# Substitutions in an antibody Fv against an excisionase family protein

The target is an excisionase family DNA binding protein from Pseudomonadota: MGTLVTVDINGAADMMKVHPKTILDLIRDGVLPAARIGRAYVLLSKDVLDYVQQQITNQTAERLAIQGRQIRPPDKRPRRTRRSPPNL

The starting Fv, numbered sequentially along each chain (prefixes H: and L:, with target residues unprefixed): VH: QVQLVQSGAEVKKPGASVKVSCKGSGYSIANYEIHWVRQAPGQRLEWIGEIDTESGFTYYNQKFKGRVTLTVDISASTAYMELSSLRSEDTAVYYCARFLGRYRPRDQQEVWGQGTLVTVSS VL: DVVMTQSPLSLPVTPGEPASISCRSSQSLVNWMGKNSLNWYLQKPGQSPQLLIYGASNRASGVPDRFSGSGSGTDFTLKISRVEAEDVGVYYCMQNLQLPYTFGQGTKVEIK

Computed backbone of the complex, before any changes:
């Protein structure tokens, strides 16, 4: 039997690179599995990573579908850095 | 039917505190987020903050930093908003609401309380 | 904070005619899942706000199909195909992409 790796909301948020509120919203909506043990939400890191993998796969497929329909012109603006609160 | 019923109107002096209650009816408020929004006379709606009723986690609009406290009493099915150090510009109708979930909204119902007028005057 | 700007701020209408309300955000409202984080509310005189549209284009339960939302990114529109007398009140857009959630100034729709 393998070792369970658990995270709290802040740990899951760090894994997903999102605001902790996003994790709470996903838990409340039943999208991201979690349990409340004592006063905290606890998630399995595998479940968080599986969700991330699903998003990577889906969004990469969508990008490729768009590129297959057209070639985008170069964007002259420099790439943005994160300078505002993370999006939810 | 799910309802949120708020406490009655309050008249306060500057520097005082007010505590507005928001009682869930038809369902327990457990396992929901309760949001607080205010509207000064003739002004736009303004989000104050939210509380996750299961965990007690809160998020506040920084505009109210240090003056607002959101709490919940699960056994009474009631959420509370306390606003301290009141100023005349805090005169507003204060609403509690249960917003739709962001990721599965079709399975949920958005509910607003009837509003609580808080008047701050000397 | 994300600034929400509505136009027009006052919209007198004749019943049976269409109405259109614009909302612009100071930054894109597209979340990490590619969905627009924008709601439309109606506040009828003397009442609490009621949700009309969520996610820019989805009607809330019980909202008549004469209400429709469109737009993406920073520019959004609420349309009422045939205004009825009960549609009077103040319409607000709201973003829920970033804390704090922010509302537009409101558009007062009234019978002329």
């Amino acid at each position: 039997m393998g070792t369970l790796v658990t995270v709290d909301i802040n740990g899951a948020a760090d894994m997903m690179k999102v605001h902790p509120k996003t994790i709470l919203d996903l838990i409340r909506d039943g999208v991201l599995p979690a349990a409340r043990i004592g006063r905290a939400y606890v998630l399995l890191s595998k479940d968080v990573l599986d969700y991330v993998q699903q998003q990577i796969t889906n969004q990469t497929a969508e990008r490729l579908a768009i590129q297959g329909r057209q070639i985008r012109p170069p964007d002259k603006r420099p790439r943005r850095t994160r300078r505002s609160p993370p999006n939810l | 039917q799910v309802q949120l019923v708020q406490s009655g109107a309050e008249v306060k002096k500057p520097g005082a505190s007010v505590k507005v209650s928001c009682k869930g009816s038809g369902y327990s408020i457990a396992n929901y987020e309760i949001h607080w929004v205010r509207q000064a006379p003739g002004q736009r709606l303004e989000w104050i903050g939210e509380i996750d009723t299961e965990s007690g986690f809160t998020y506040y609009n920084q505009k109210f930093k240090g003056r607002v406290t959101l709490t919940v009493d699960i056994s009474a099915s009631t959420a509370y908003m306390e606003l301290s150090s009141l100023r005349s510009e805090d005169t507003a109708v204060y609403y509690c609401a249960r917003f739709l979930g962001r990721y599965r909204p079709r399975d949920q119902q958005e509910v607003w309380g009837q509003g609580t007028l808080v008047t701050v005057s000397s | 904070d994300v600034v929400m700007t509505q136009s027009p701020l006052s919209l007198p209408v004749t019943p049976g005619e269409p109405a259109s309300i614009s909302c612009r955000s100071s930054q894109s409202l597209v979340n990490w899942m590619g969905k627009n984080s924008l709601n439309w509310y109606l506040q009828k005189p003397g009442q609490s706000p009621q949700l009309l549209i969520y996610g820019a284009s989805n009607r809330a339960s019980g909202v008549p199909d004469r209400f429709s939302g469109s737009g993406s990114g920073t520019d959004f529109t609420l349309k009422i195909s045939r205004v009825e007398a009960e549609d009077v009140g103040v319409y607000y857009c709201m973003q829920n992409l970033q804390l704090p959630y922010t509302f537009g100034q409101g558009t007062k729709v009234e019978i002329k």

All structures and outcomes here are predictions, and none rests on a binding measurement.

## 1. H:G101K and H:Y103F

In CDR-H3, H:Gly101 only grazes the target's Asp29, while H:Tyr103 lies against helical Asp25, Leu26 and Asp29. The pair is expected to help, and this design becomes the baseline. H:Lys101 rests on Asp29, H:Phe103 keeps the tyrosine's contacts and adds Thr22, and H:Arg102 gains a hydrogen bond to Thr22. Positive charge near aspartates and a less polar ring near leucine both plausibly fit, but their effects cannot be separated.

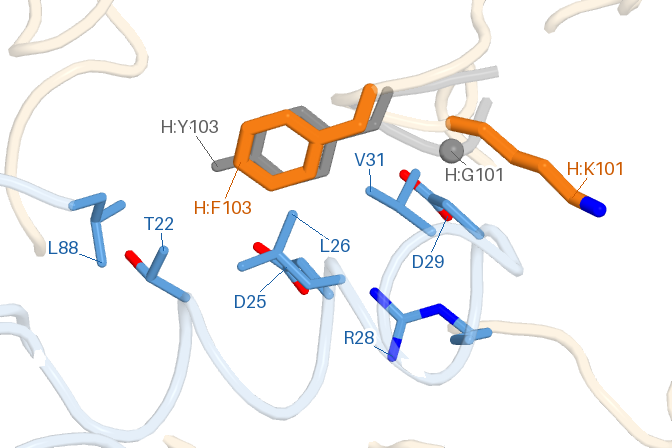
H:G101K and H:Y103F beside Thr22, Asp25, Leu26 and Asp29, with old side chains gray, new ones orange and target residues blue. The close-ups each come from a single predicted structure, whose polar contacts are dashed; only those that persist from model to model count as bonds in the text.

## 2. H:F103I

H:Phe103 spans Thr22, Asp25, Leu26 and Asp29. With isoleucine, the Fv is expected to be a far weaker binder, and no reliable complex emerges. A branched side chain probably cannot cover the helix as the flat ring does.

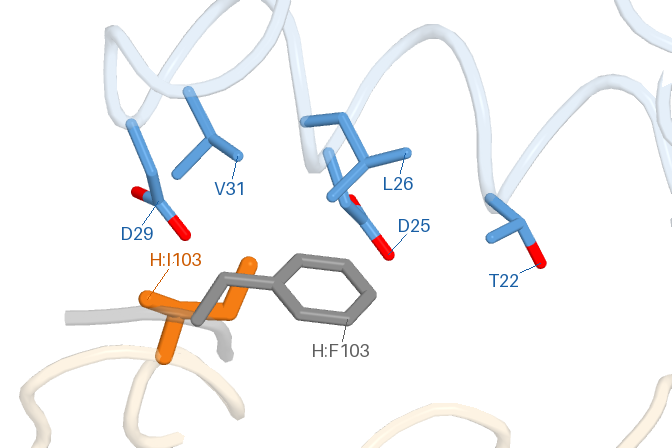
H:F103I beside Thr22, Asp25, Leu26 and Asp29.

## 3. H:D52T, H:G56Y, H:R102E and L:Y101I

H:Asp52 forms a salt bridge with Arg28, as H:Arg102 does with Asp25. L:Tyr101 touches Leu88, and H:Gly56 has no steady partner. The design is far inferior by the score, and its placement is uncertain. Removing two charge pairs and setting glutamate near Asp25 are likely causes, though neither is isolated.

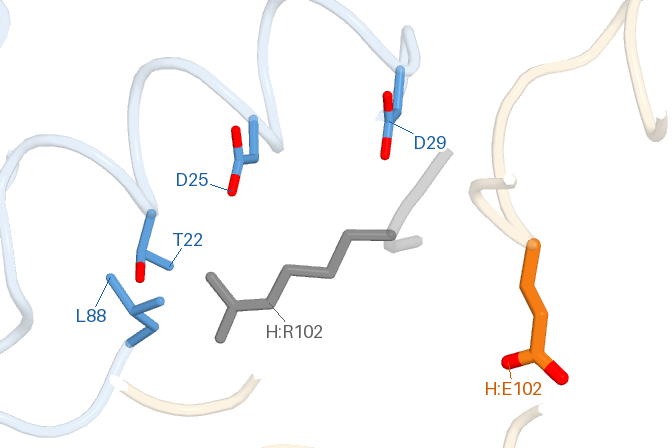
H:R102E overlaid on the baseline pose, near Thr22, Asp25 and Asp29.

## 4. H:E50W

H:Glu50 in CDR-H2 pairs with Lys21 but also sits near the like-charged Asp25. Tryptophan is expected to hurt greatly, leaving no convincing binding mode. The lost salt bridge and added bulk probably outweigh any relief from repulsion.

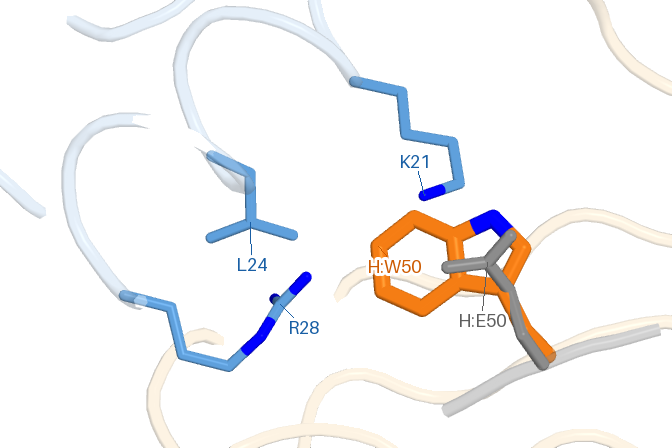
H:E50W overlaid on the baseline pose, near Lys21, Leu24 and Arg28.

## 5. H:R102F and L:Y101I

H:Arg102 bonds with Thr22 and Asp25, and both old residues touch Leu88. A far weaker binder is expected, with no dependable pose. Phenylalanine offers neither arginine's charge nor its hydrogen bond donors, which may explain the result, but L:Y101I could contribute both here and in design 3.

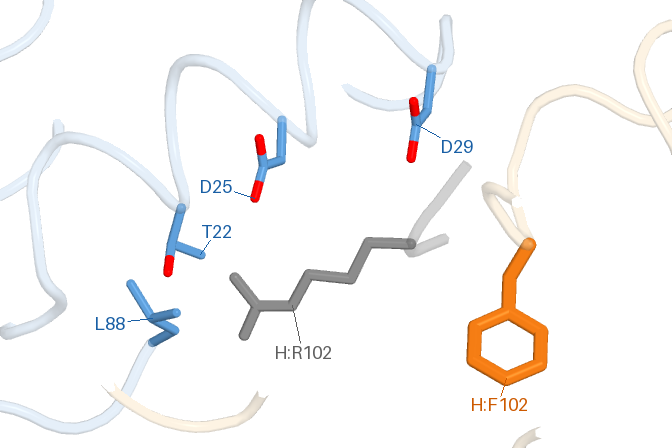
H:R102F overlaid on the baseline pose, near Thr22, Asp25 and Leu88.

## 6. H:Y32D

H:Tyr32 in CDR-H1 only brushes Arg28. The aspartate design is superior by the score and becomes the baseline. H:Asp32 is equally marginal, so direct contacts do not explain the gain. Longer-range attraction to Arg28 is one possibility.

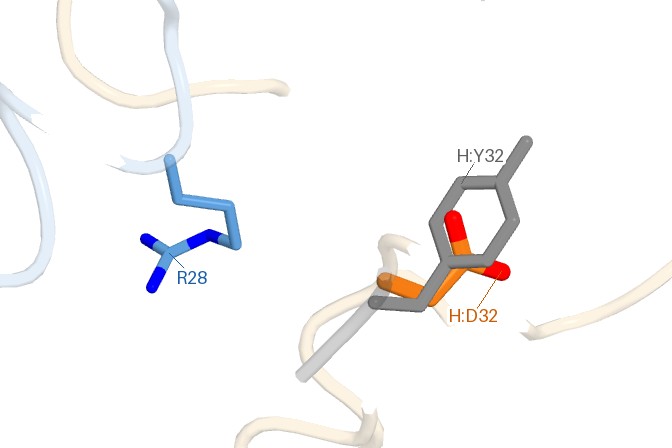
H:Y32D beside Arg28.

## 7. H:E33D

H:Glu33 forms salt bridges with Lys21 and Arg28, close to Asp25. Shortening it leaves the score about level, and the baseline stays. H:Asp33 keeps both bridges, which probably accounts for the tolerance, although the H:Glu54 bridge to Arg36 and the H:Tyr59 hydrogen bond to Lys21 disappear.

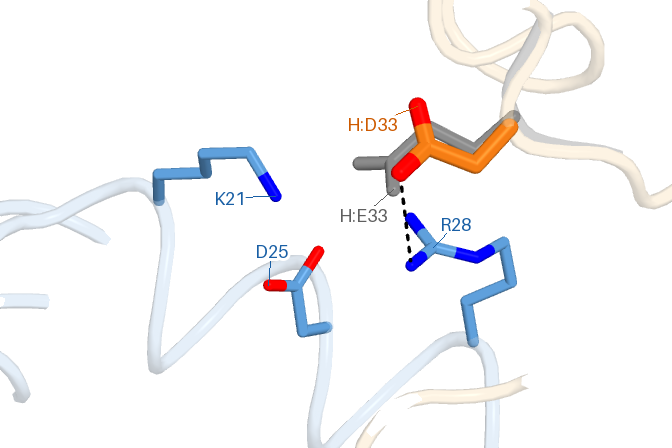
H:E33D near Lys21, Asp25 and Arg28, with the baseline overlaid on the new pose.

## 8. H:E33D, H:F57I, L:W32I and L:M33L

H:Glu33 bridges Lys21 and Arg28, and H:Phe57 touches Ile9 and Leu24. In CDR-L1, L:Trp32 covers Val18, Thr22, Tyr51 and Gln55, while L:Met33 hardly reaches the target. Together the substitutions are expected to hurt. H:Asp33 keeps its bridges and H:Ile57 meets Leu24 and Tyr41, but L:Ile32 and L:Leu33 make only glancing contact. Since H:E33D alone is neutral, losing tryptophan's broad surface is a reasonable suspect.

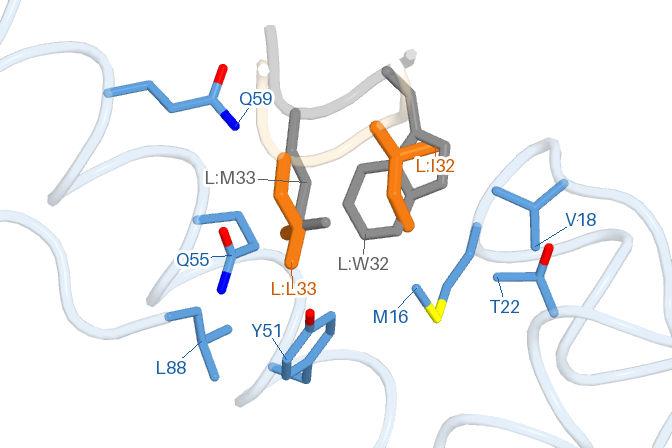
L:W32I and L:M33L beside Val18, Thr22, Tyr51 and Gln55.

## 9. H:N31S, H:Y59V, L:L99V and L:Y101P

H:Tyr59 lies on His19 and Lys21, hydrogen bonding to the latter's backbone. L:Leu99 also touches Lys21, while L:Tyr101 grazes it and H:Asn31 grazes Arg28. By the score this design is far inferior, and it cannot be placed reliably. The smaller valines may strip the packing around Lys21, and proline may distort CDR-L3.

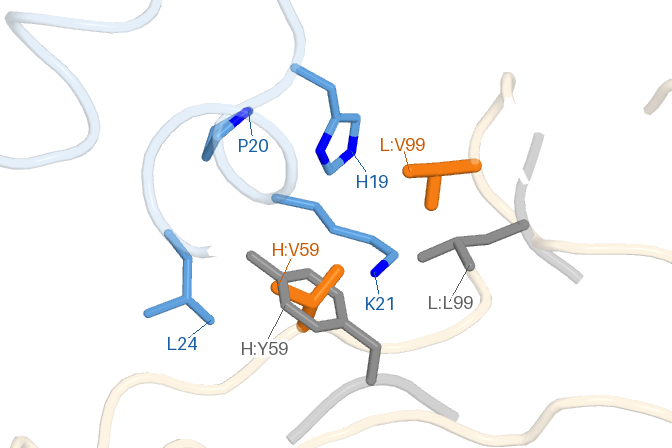
H:Y59V and L:L99V beside His19, Pro20, Lys21 and Leu24.

## 10. H:E33S and H:K101P

H:Glu33 pairs with Lys21 and Arg28, and H:Lys101 leans on Asp29. The variant is expected to be a weaker binder. H:Ser33 still touches Arg28 but forms no salt bridges, and H:Pro101 scarcely reaches Asp29. Either lost charge could matter, as could proline's constraint on CDR-H3.

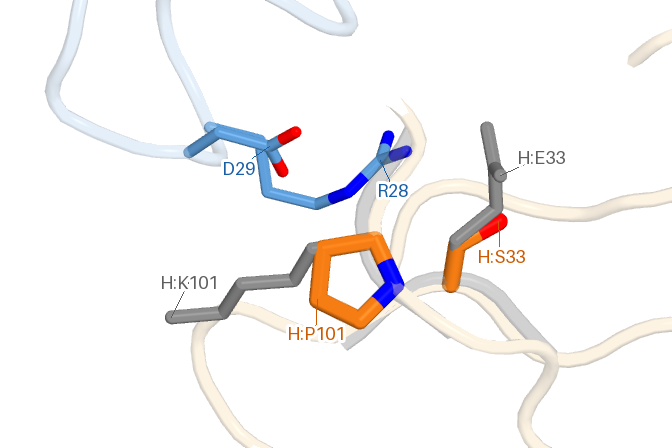
H:E33S and H:K101P near Arg28 and Asp29, with the baseline overlaid on the new pose.

## 11. H:E33T, H:F57Y, L:W32I and L:M33L

These are the positions of design 8, including H:Phe57 on Ile9 and Leu24, and L:Trp32 on the patch around Tyr51. The result is inferior by the score. H:Tyr57 preserves the ring's contacts, but H:Thr33 only skims Arg28, and L:Ile32 trades tryptophan's patch for Leu26 and a backbone hydrogen bond to Gln59. H:Arg102 also lets go of Thr22. Reduced packing around Thr22 may be the main cost.

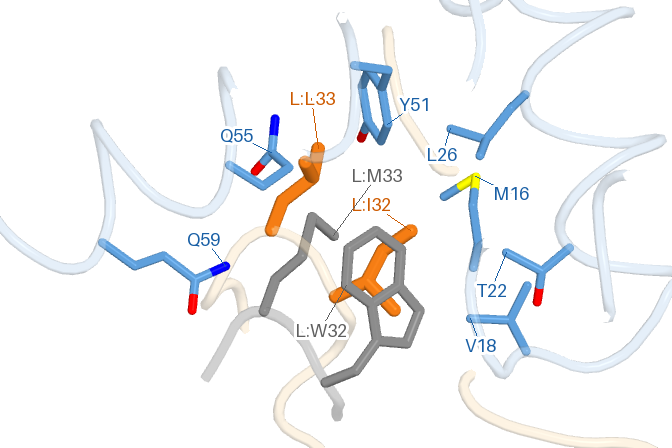
L:W32I and L:M33L beside Thr22, Leu26, Tyr51 and Gln59.

## 12. H:F57Y, H:Q108E, L:W32I and L:M33L

Three substitutions recur, again replacing the rings on Leu24 and Tyr51, while H:Gln108 has no steady target contact. This set is expected to hurt greatly. H:Tyr57 adds Tyr41, L:Ile32 touches Leu26 and Tyr51, and H:Arg102 again loses Thr22. H:Glu108 gains no partner, so the contacts do not explain why the drop exceeds that of design 11.

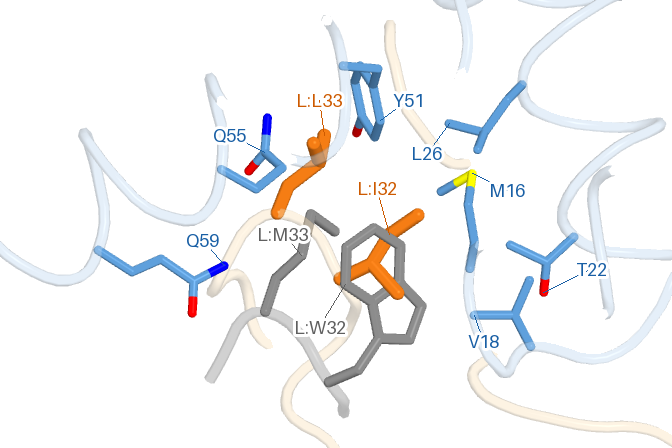
L:W32I and L:M33L near Leu26, Tyr51, Gln55 and Gln59.

## 13. H:N31Q, H:E33S, H:F57I and H:R104K

H:Asn31 brushes Arg28, H:Glu33 holds its two salt bridges, H:Phe57 covers Ile9 and Leu24, and H:Arg104 hydrogen bonds to the Asp29 backbone. The combination is expected to be a stronger binder and becomes the baseline. H:Ile57 settles on Leu24 and Tyr41, and new hydrogen bonds join H:Asp52 to Tyr41 and L:Tyr101 to Lys21. H:Ser33 touches Arg28, while H:Gln31 and H:Lys104 make little or no contact.

A better fit around Tyr41 may contribute, but no single substitution can take the credit. H:Ser33 and H:Ile57 are tolerated here, which shifts suspicion toward the proline in design 10 and the light-chain pair in design 8.

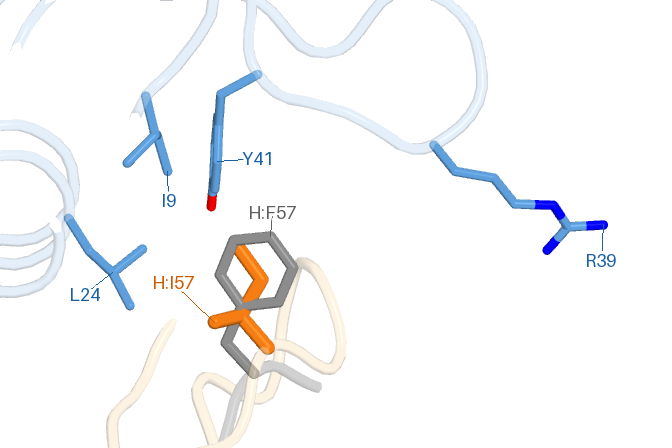
H:F57I beside Ile9, Leu24, Arg39 and Tyr41.

## 14. H:E54I, H:I57T, H:K101H and H:F103H

H:Glu54 engages the loop residues Arg36 and Tyr41, and H:Ile57 touches Leu24 and Tyr41. H:Lys101 and H:Phe103 both lie against Asp29. The design is far inferior by the score and yields no trustworthy complex. Disturbing CDR-H2 and CDR-H3 together probably sacrifices both polar bonds and nonpolar packing.

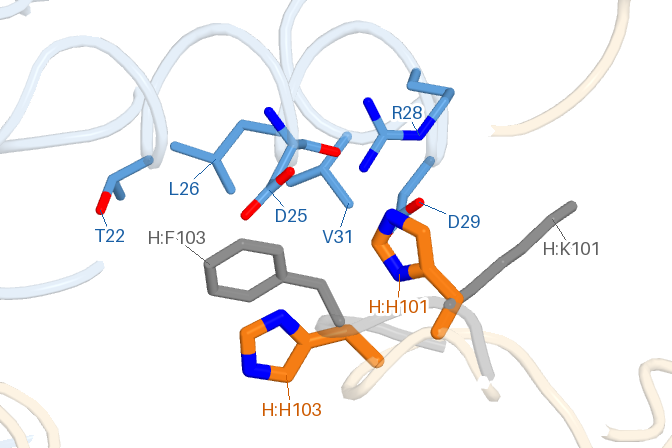
H:F103H and H:K101H overlaid on the baseline pose, near Asp25, Leu26 and Asp29.

## 15. H:F103V

H:Phe103 covers Asp25, Leu26 and Asp29. Valine is expected to make a much weaker binder. H:Val103 touches Leu26, Asp29 and Val31 but misses Asp25, and H:Arg102 loses its hold on Thr22. Together with design 2, this suggests that the ring both covers the helix and helps position its neighbor.

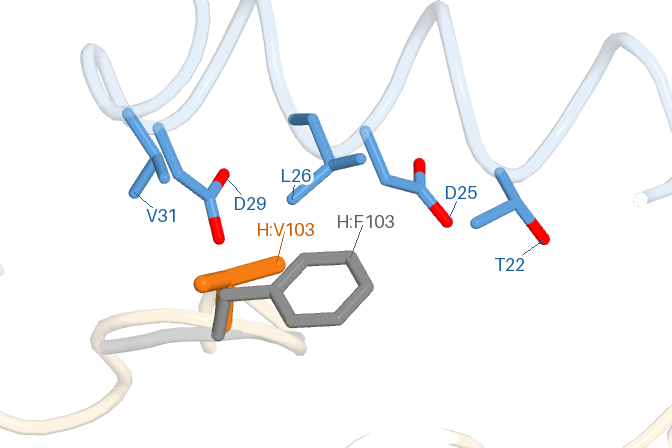
H:F103V beside Thr22, Asp25, Leu26, Asp29 and Val31.

## What the predictions favor

Design 13 is the best overall and is far superior to the start by the score. It carries H:N31Q, H:Y32D, H:E33S, H:F57I, H:G101K, H:Y103F and H:R104K.

Its sequence is: VH: QVQLVQSGAEVKKPGASVKVSCKGSGYSIAQDSIHWVRQAPGQRLEWIGEIDTESGITYYNQKFKGRVTLTVDISASTAYMELSSLRSEDTAVYYCARFLKRFKPRDQQEVWGQGTLVTVSS VL: DVVMTQSPLSLPVTPGEPASISCRSSQSLVNWMGKNSLNWYLQKPGQSPQLLIYGASNRASGVPDRFSGSGSGTDFTLKISRVEAEDVGVYYCMQNLQLPYTFGQGTKVEIK

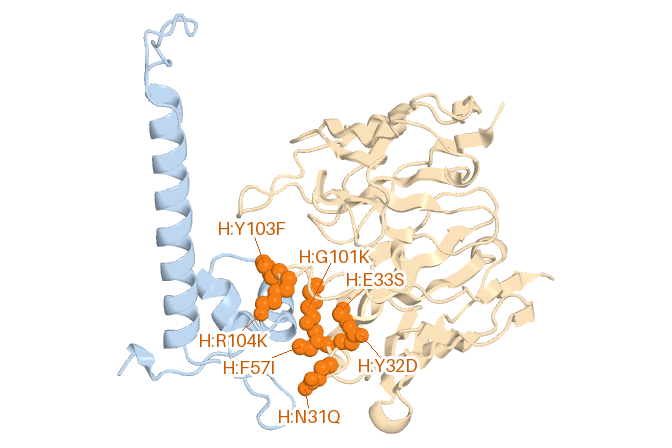
The final complex, with the target pale blue, the binder pale orange and side chains that differ from the start as orange spheres.

The predictions favor a binder that matches the alternating charges along the target helix from Lys21 to Asp29. H:Glu50 meets Lys21, H:Arg102 meets Asp25, H:Asp52 meets Arg28 and H:Lys101 lies on Asp29, while H:Phe103 covers Leu26. Single substitutions give the firmest support, favoring phenylalanine at H:103, glutamate at H:50 and aspartate at the peripheral H:32.

Grouped substitutions argue less directly for keeping the other charge pairs, broad aromatic side chains at L:32 and H:59, and hydrogen bonding ones at H:54 and L:101. There is more freedom at H:33, which can be acidic or serine, and at H:57, which can be phenylalanine or isoleucine. The predictions disfavor small branched residues in place of the rings at H:103, H:59 and L:32, bulk at H:50, loss of positive charge at H:102 and, tentatively, proline at H:101 or L:101.